# A nanobody against a fungal Tudor-domain protein

A site that mixes exposed backbone, hydrocarbon and charge poses several chemical problems at once. A binder must cover the nonpolar groups while finding partners for any polar groups it takes away from water. The target here, a hypervirulence-associated Tudor domain-containing protein from Mucoromycota, offered such a site: a loop rich in glycine and proline, a hydrophobic strand, and nearby charged side chains.

Target sequence: MPVGKNDIKLGDRVEYHPIGGAPQLSTGVVEEILTETRAAGDTGVIVQASEEEPRIVIKNDNTGKASAYKLTNIEKKL

Starting nanobody: QVQLVESGGGLVQVGGSLRLSCVVSGSSLAYYDIGWYRQAPGKRREMVADIGWYGRAEYAGSVKGRFTISRDNAKKTSYLQMNNVKPEDTGVYYCRLESYENYWGQGTQVTVSS

Backbone model:
């Protein structure tokens, strides 16, 4: 189940679903919290974000890649 | 192997409409969030619309009210309905499956003419 927008802070370690509807979990570190539209993650694509619908950049522990995710991708804080 | 193929691009007049399709092969669509992105020359690729695996849509402010994203999991297809198009909508449109790999299509060109 997704965590709330106020539960996540920079530097938090999280367990999350890289593929939102799949059961597979991975872990990573929160590197950015986007509350406005801007470039994000290793790809540098412009990602839509707002205070109400933030995007969370997570650096994956195994791959080292950072990508922006929805709060609904996050299972829990570690 | 997962492949995404966009189609439906072309020339469209300002104020007109165009429907883009993204057909996915090599995987079930049902697990993925699907995004549509666009890139104009000299600019970064930017999110246009996203539709979650459970069906909730989100839009960039510049297209809200004009574009509609949808998905048909049985056909492994996402659609982007573009209405009331503007010159700034010109660009290459890509679909994306959110994953570790972040699968992308090859893109389809949309050109808005006055």
């Amino acid at each position: 189940m997704p965590v709330g927008k106020n539960d996540i802070k920079l530097g938090d370690r999280v367990e999350y679903h890289p593929i939102g509807g799949a059961p597979q979990l991975s872990t990573g570190v929160v590197e950015e919290i986007l509350t406005e539209t801007r470039a994000a993650g290793d790809t540098g694509v412009i990602v839509q974000a707002s205070e109400e619908e933030p995007r969370i950049v997570i650096k994956n522990d195994n791959t080292g890649k950072a990508s922006a995710y929805k709060l609904t991708n996050i299972e829990k804080k570690l | 192997q997962v492949q995404l193929v966009e189609s439906g691009g072309g020339l469209v007049q300002v104020g007109g409409s165009l429907r883009l399709s993204c057909v996915v092969s090599g995987s079930s669509l049902a697990y993925y969030d699907i995004g549509w992105y666009r890139q104009a020359p000299g600019k970064r690729r930017e999110m246009v619309a996203d539709i979650g695996w459970y069906g909730r849509a989100e839009y960039a402010g510049s297209v809200k009210g004009r574009f509609t994203i949808s998905r048909d999991n049985a056909k492994k297809t996402s659609y982007l309905q573009m209405n009331n198009v503007k010159p700034e909508d010109t660009g290459v449109y890509y679909c994306r499956l959110e994953s570790y790999e972040n699968y992308w299509g090859q893109g389809t060109q949309v050109t808005v003419s006055s």

All structures and binding changes below were predicted by a computational model, and none was measured. Residues are numbered sequentially along each chain, without an antibody numbering scheme.

In the starting model, the binder's CDR1, CDR2 and CDR3 loops met the target's loop from Pro18 to Ala22, and acidic binder residues paired with target Lys70 and Arg55. The binder's framework lay along target Val45, Ile46 and Gln48. Each mutant was made from the best design so far and compared with it.

## CDR3 and its neighbours

Introducing S99M into the binder greatly lowered its predicted affinity. The original CDR3 serine packed against target Ile19, whereas the methionine mutant had no reliable docked structure. Methionine might seem a natural partner for isoleucine, but its longer side chain may not have fitted there.

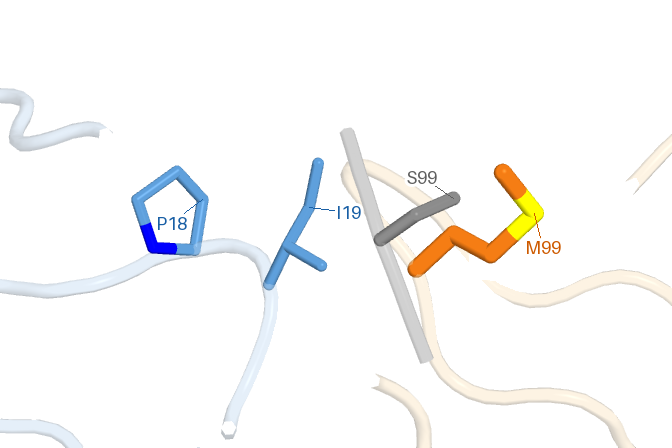
S99M beside target Pro18 and Ile19, with the old side chain gray, the new one orange and target residues blue, as in all the close-ups. Dashes in these pictures mark polar contacts in a single prediction; a bond that most other predictions lack is treated as absent in the text.

Predicted binding after S99A with Y100K was sharply reduced. Binder Ser99 had rested on target Ile19, and its CDR3 neighbour Tyr100 on target Pro18 and Ser26. The pair removed a hydroxyl and exchanged an aromatic ring for a flexible cation. The model could not place this mutant with confidence, and the result alone did not divide the blame.

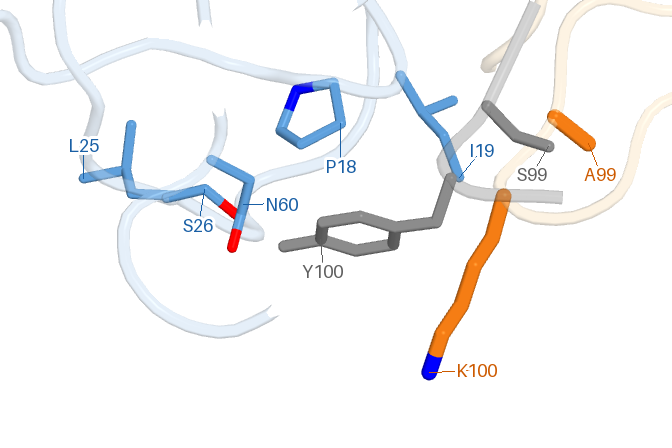
Y100K and S99A with target Pro18, Ile19, Leu25, Ser26 and Asn60.

Computationally, the binder carrying only S99A bound unfavorably compared with the best design so far. Alanine still packed on target Ile19, so the contacts did not explain the loss; perhaps the serine hydroxyl supported the loop's shape. The milder penalty suggested that Y100K had added harm in the double mutant.

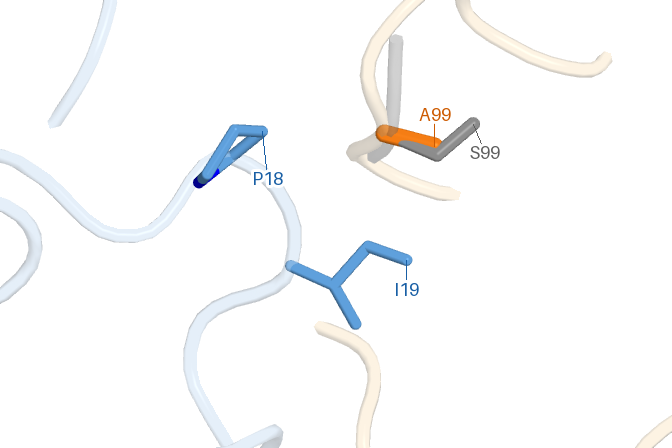
S99A beside target Pro18 and Ile19.

Once R96N was made, the modelled interaction was undermined. Arg96, at the base of the binder's CDR3, had only grazed target Val45, and asparagine made no stable contact. Binder Arg45 and Trp104 also lost their packing on that valine. The long arginine may therefore have helped organize the neighbours that covered it.

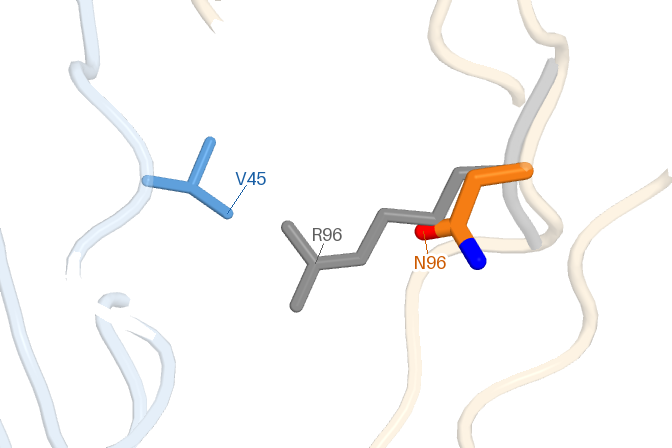
R96N near target Val45.

## Around the glycine loop and Lys70

With W53L and Y100S adopted together, the target was predicted to be held far more weakly. Trp53, in the binder's CDR2, had lain against target Gly20 and Gly21 and hydrogen-bonded to the Gly20 backbone, while binder Tyr100 had covered target Pro18 and Ser26. Both rings were gone, and no dependable binding arrangement emerged.

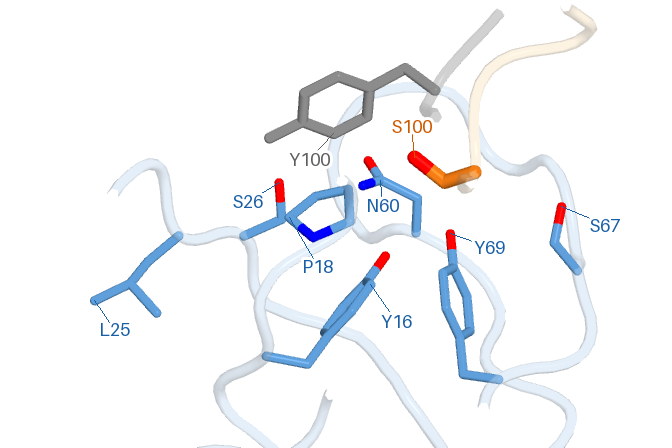
Y100S among target Tyr16, Pro18, Leu25, Ser26, Asn60, Ser67 and Tyr69.

Introducing W53S alone cut the predicted affinity severely, again leaving the complex uncertain. Glycines expose their backbone, so a flat indole can lie close against them and donate a hydrogen bond from its NH. Serine can also donate a bond, but it probably lacked the reach and surface to do this job.

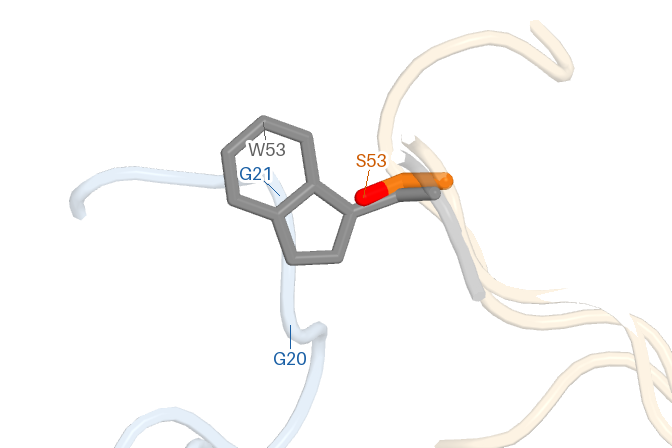
W53S beside target Gly20 and Gly21.

Predicted binding after D50K with Y54H, both in CDR2, was much reduced. Binder Asp50 had formed a salt bridge with target Lys70, while binder Tyr54 only brushed target Thr72. The mutant gave no trustworthy pose. Putting lysine opposite lysine was the likelier cause, although neither replacement was tested separately.

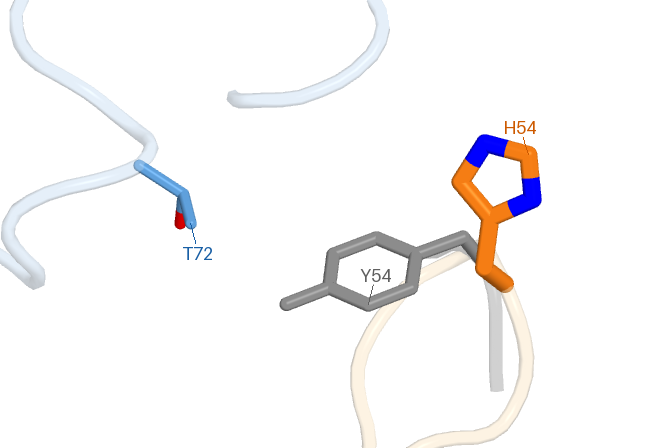
Y54H near target Thr72, with the mutant laid onto the earlier design's pose.

Computationally, the binder carrying D33E bound far less favorably than the best design so far. Asp33 in CDR1 was another salt-bridge partner of target Lys70. Glutamate kept the charge and added just one methylene, yet the model found no convincing placement. This suggested that the position of the carboxylate mattered as well as its sign.

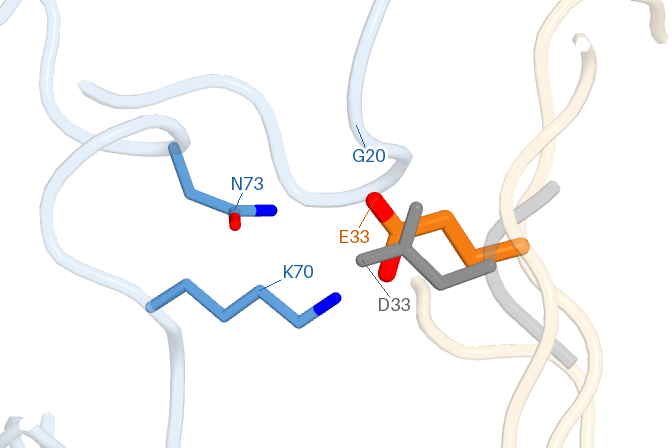
D33E with target Gly20, Lys70 and Asn73.

## The surroundings of Pro18 and Lys70

Once Y100D was made, the modelled interaction was strengthened, and this mutant became the best design so far. The binder's tyrosine had packed on target Pro18 and Ser26. Aspartate retained the Pro18 contact, hydrogen-bonded to target Asn60, and made a backbone hydrogen bond with target Tyr69. A short, polar acceptor apparently suited this spot better than a large ring.

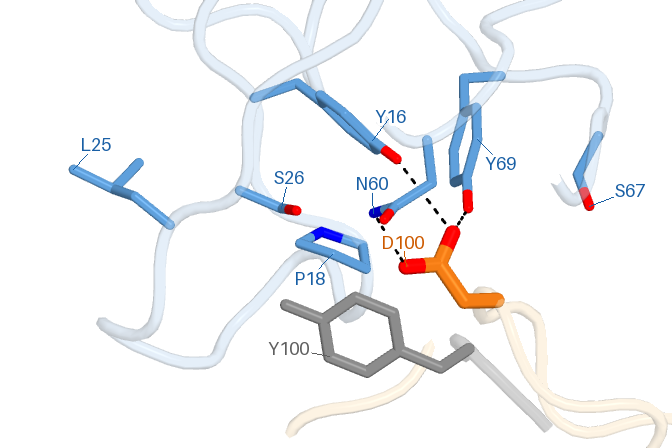
Y100D among target Tyr16, Pro18, Leu25, Ser26, Asn60, Ser67 and Tyr69.

With D33H and Y59W added, the predicted hold on the target was much weaker, and the docking became unreliable. Histidine removed the carboxylate that binder Asp33 had offered to target Lys70. Tryptophan enlarged a CDR2 residue that had scarcely reached target Gln48. The lost salt bridge was a plausible cause, but the added bulk could also have contributed.

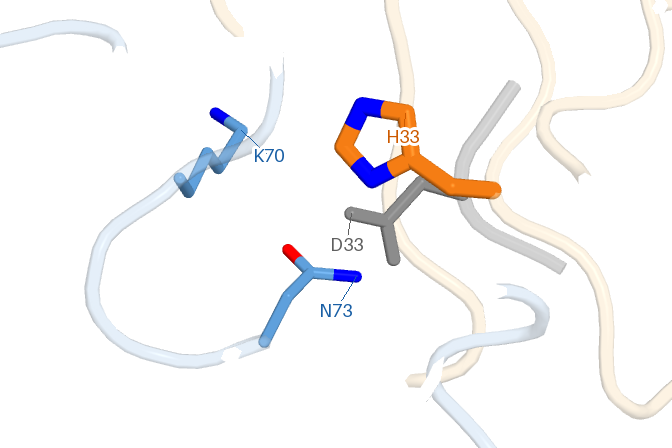
D33H beside target Lys70 and Asn73.

Introducing G52S and Y59S into CDR2 raised the predicted affinity, and both were carried forward alongside Y100D. Before and after, binder position 52 made only glancing contact with target Lys70, as did position 59 with target Gln48. The visible change lay elsewhere: target Arg55 exchanged its salt bridge with binder Glu58 for one with binder Asp50. The serines may have let CDR2 settle differently, though neither could be credited alone.

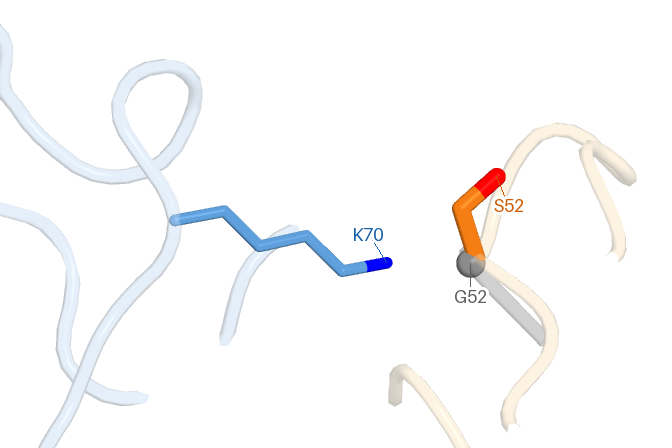
G52S near target Lys70.

Predicted binding after D33G with S99R fell steeply, and the model could not settle on a complex. Glycine removed binder Asp33's salt bridge to target Lys70. Arginine put a long cation in place of binder Ser99, which by then sat lightly against target Pro18, Ile19 and Tyr69. Earlier single replacements had shown both positions to be sensitive, so either could have been responsible.

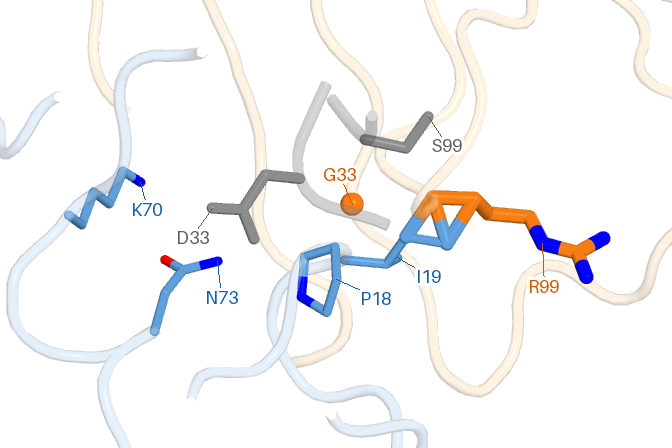
S99R and D33G with target Pro18, Ile19, Lys70 and Asn73.

## CDR1 against Ile19

Computationally, the binder carrying Y32F bound comparably to the best design so far, which remained in place. Phenylalanine packed on target Ile19 as the CDR1 tyrosine had. The hydroxyl therefore seemed dispensable at this nonpolar contact.

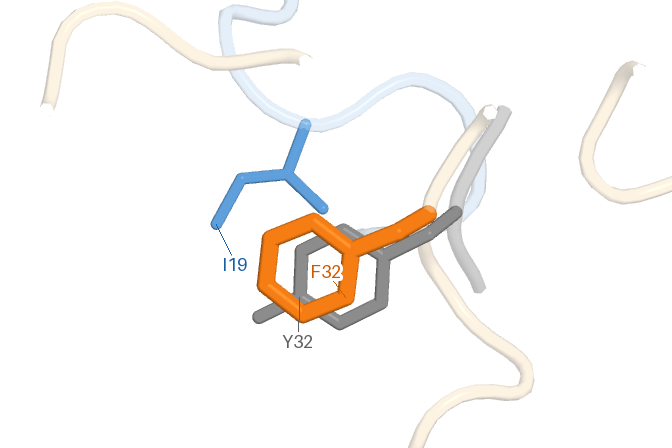
Y32F against target Ile19.

Once Y32L was made, the modelled interaction was badly undermined. Leucine still packed on target Ile19, but binder Asp33 lost its salt bridge to target Lys70, and binder Trp53 lost its hydrogen bond to target Gly20. New bonds, from binder Glu58 to target Arg55 and from binder Ser59 and Gly61 to target Gln48, did not compensate. An aromatic ring at position 32 probably helped keep the surrounding contacts aligned.

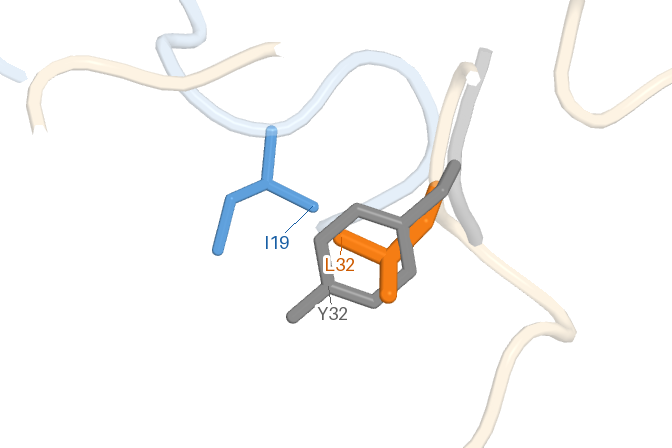
Y32L against target Ile19.

## Across the binder's loops

With S52Y and D100F adopted, the target was predicted to be held far less tightly. Binder Tyr52 packed on target Lys70, which serine had hardly reached. Binder Phe100 kept aspartate's contact with target Pro18, added packing on Thr63, and made a backbone hydrogen bond with Tyr69. Binder Glu58 also regained target Arg55. These extra contacts did not account for the loss, though the rings may have crowded polar groups or hindered their hydration.

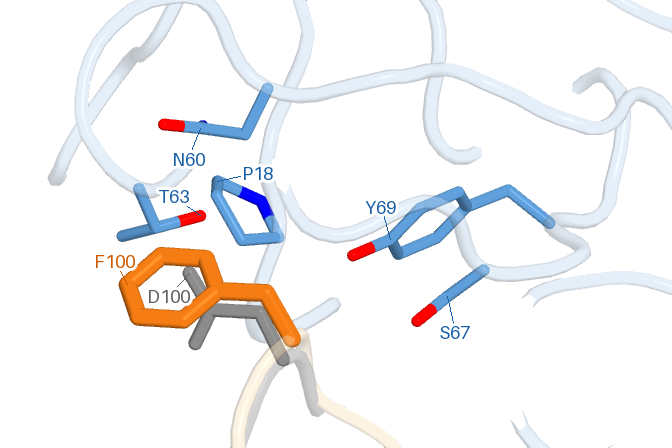
D100F among target Pro18, Asn60, Thr63, Ser67 and Tyr69.

Introducing W53S, this time into the design carrying Y100D, G52S and Y59S, lowered the predicted affinity. The penalty was milder than before, and a docked structure survived. It showed serine only skimming target Gly20 and Gly21, without tryptophan's packing or hydrogen bond, which supported the earlier reading of the indole's role.

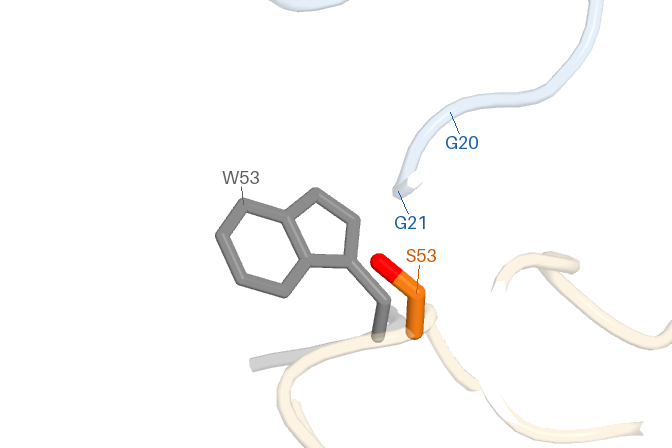
W53S with target Gly20 and Gly21.

Predicted binding after L29F in CDR1 with E101Q in CDR3 was improved, and both replacements were kept. Neither position had a lasting contact with the target before or after, so direct contacts did not explain the gain. Altered packing within the binder or the removal of a negative charge might have helped.

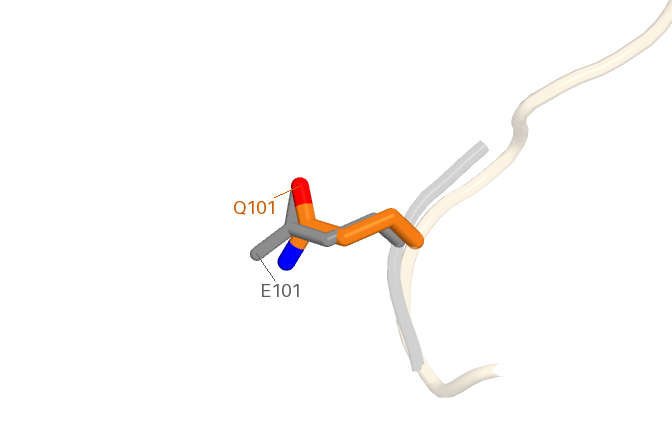
E101Q, with no target residue close enough to be drawn.

## What the target wants from a binder

The best design overall carried L29F, G52S, Y59S, Y100D and E101Q. It was predicted to bind far better than the starting nanobody, and its interface was modelled with confidence.

Final design: QVQLVESGGGLVQVGGSLRLSCVVSGSSFAYYDIGWYRQAPGKRREMVADISWYGRAESAGSVKGRFTISRDNAKKTSYLQMNNVKPEDTGVYYCRLESDQNYWGQGTQVTVSS

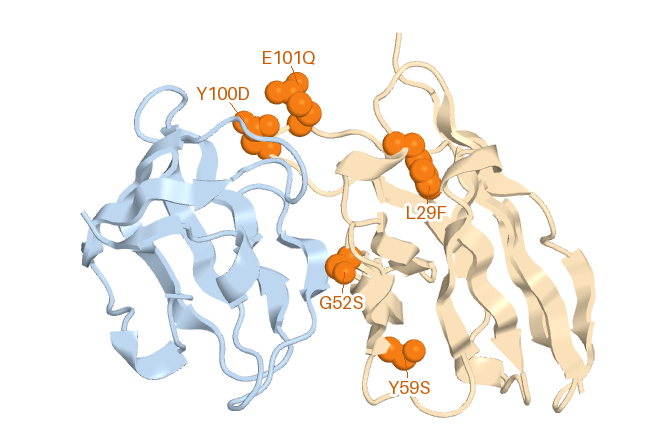
The final complex, with the target pale blue, the binder pale orange and the side chains that differ from the start as orange spheres.

At the target's glycine loop, the predictions favored aromatic binder residues: Trp53 against Gly20 and Gly21, and tyrosine or phenylalanine at position 32 against Ile19. Binder Tyr31, never varied, covered target Gly21 and Ala22. In CDR3 they favored serine at 99 and aspartate at 100. The final model retained Asp100's packing on target Pro18 but not its earlier hydrogen bonds, so those bonds remained an uncertain explanation.

For the target's charges, the favored design offered Asp33 to Lys70, Asp50 to both Lys70 and Arg55, and Arg56 to Glu53. It kept the framework residues Tyr37, Arg44 through Met47, and Trp104 along the target's Val45 to Gln48 stretch, with Arg96 as a likely support. The serines at 52 and 59 were favored only as a pair, as were Phe29 and Gln101.

The predictions argued against lengthening Asp33, enlarging Ser99, shortening Arg96, or removing the ring at binder position 32 or 53. Less directly, they also argued against taking either aspartate away from target Lys70 and against placing large rings at binder positions 52 and 100 together.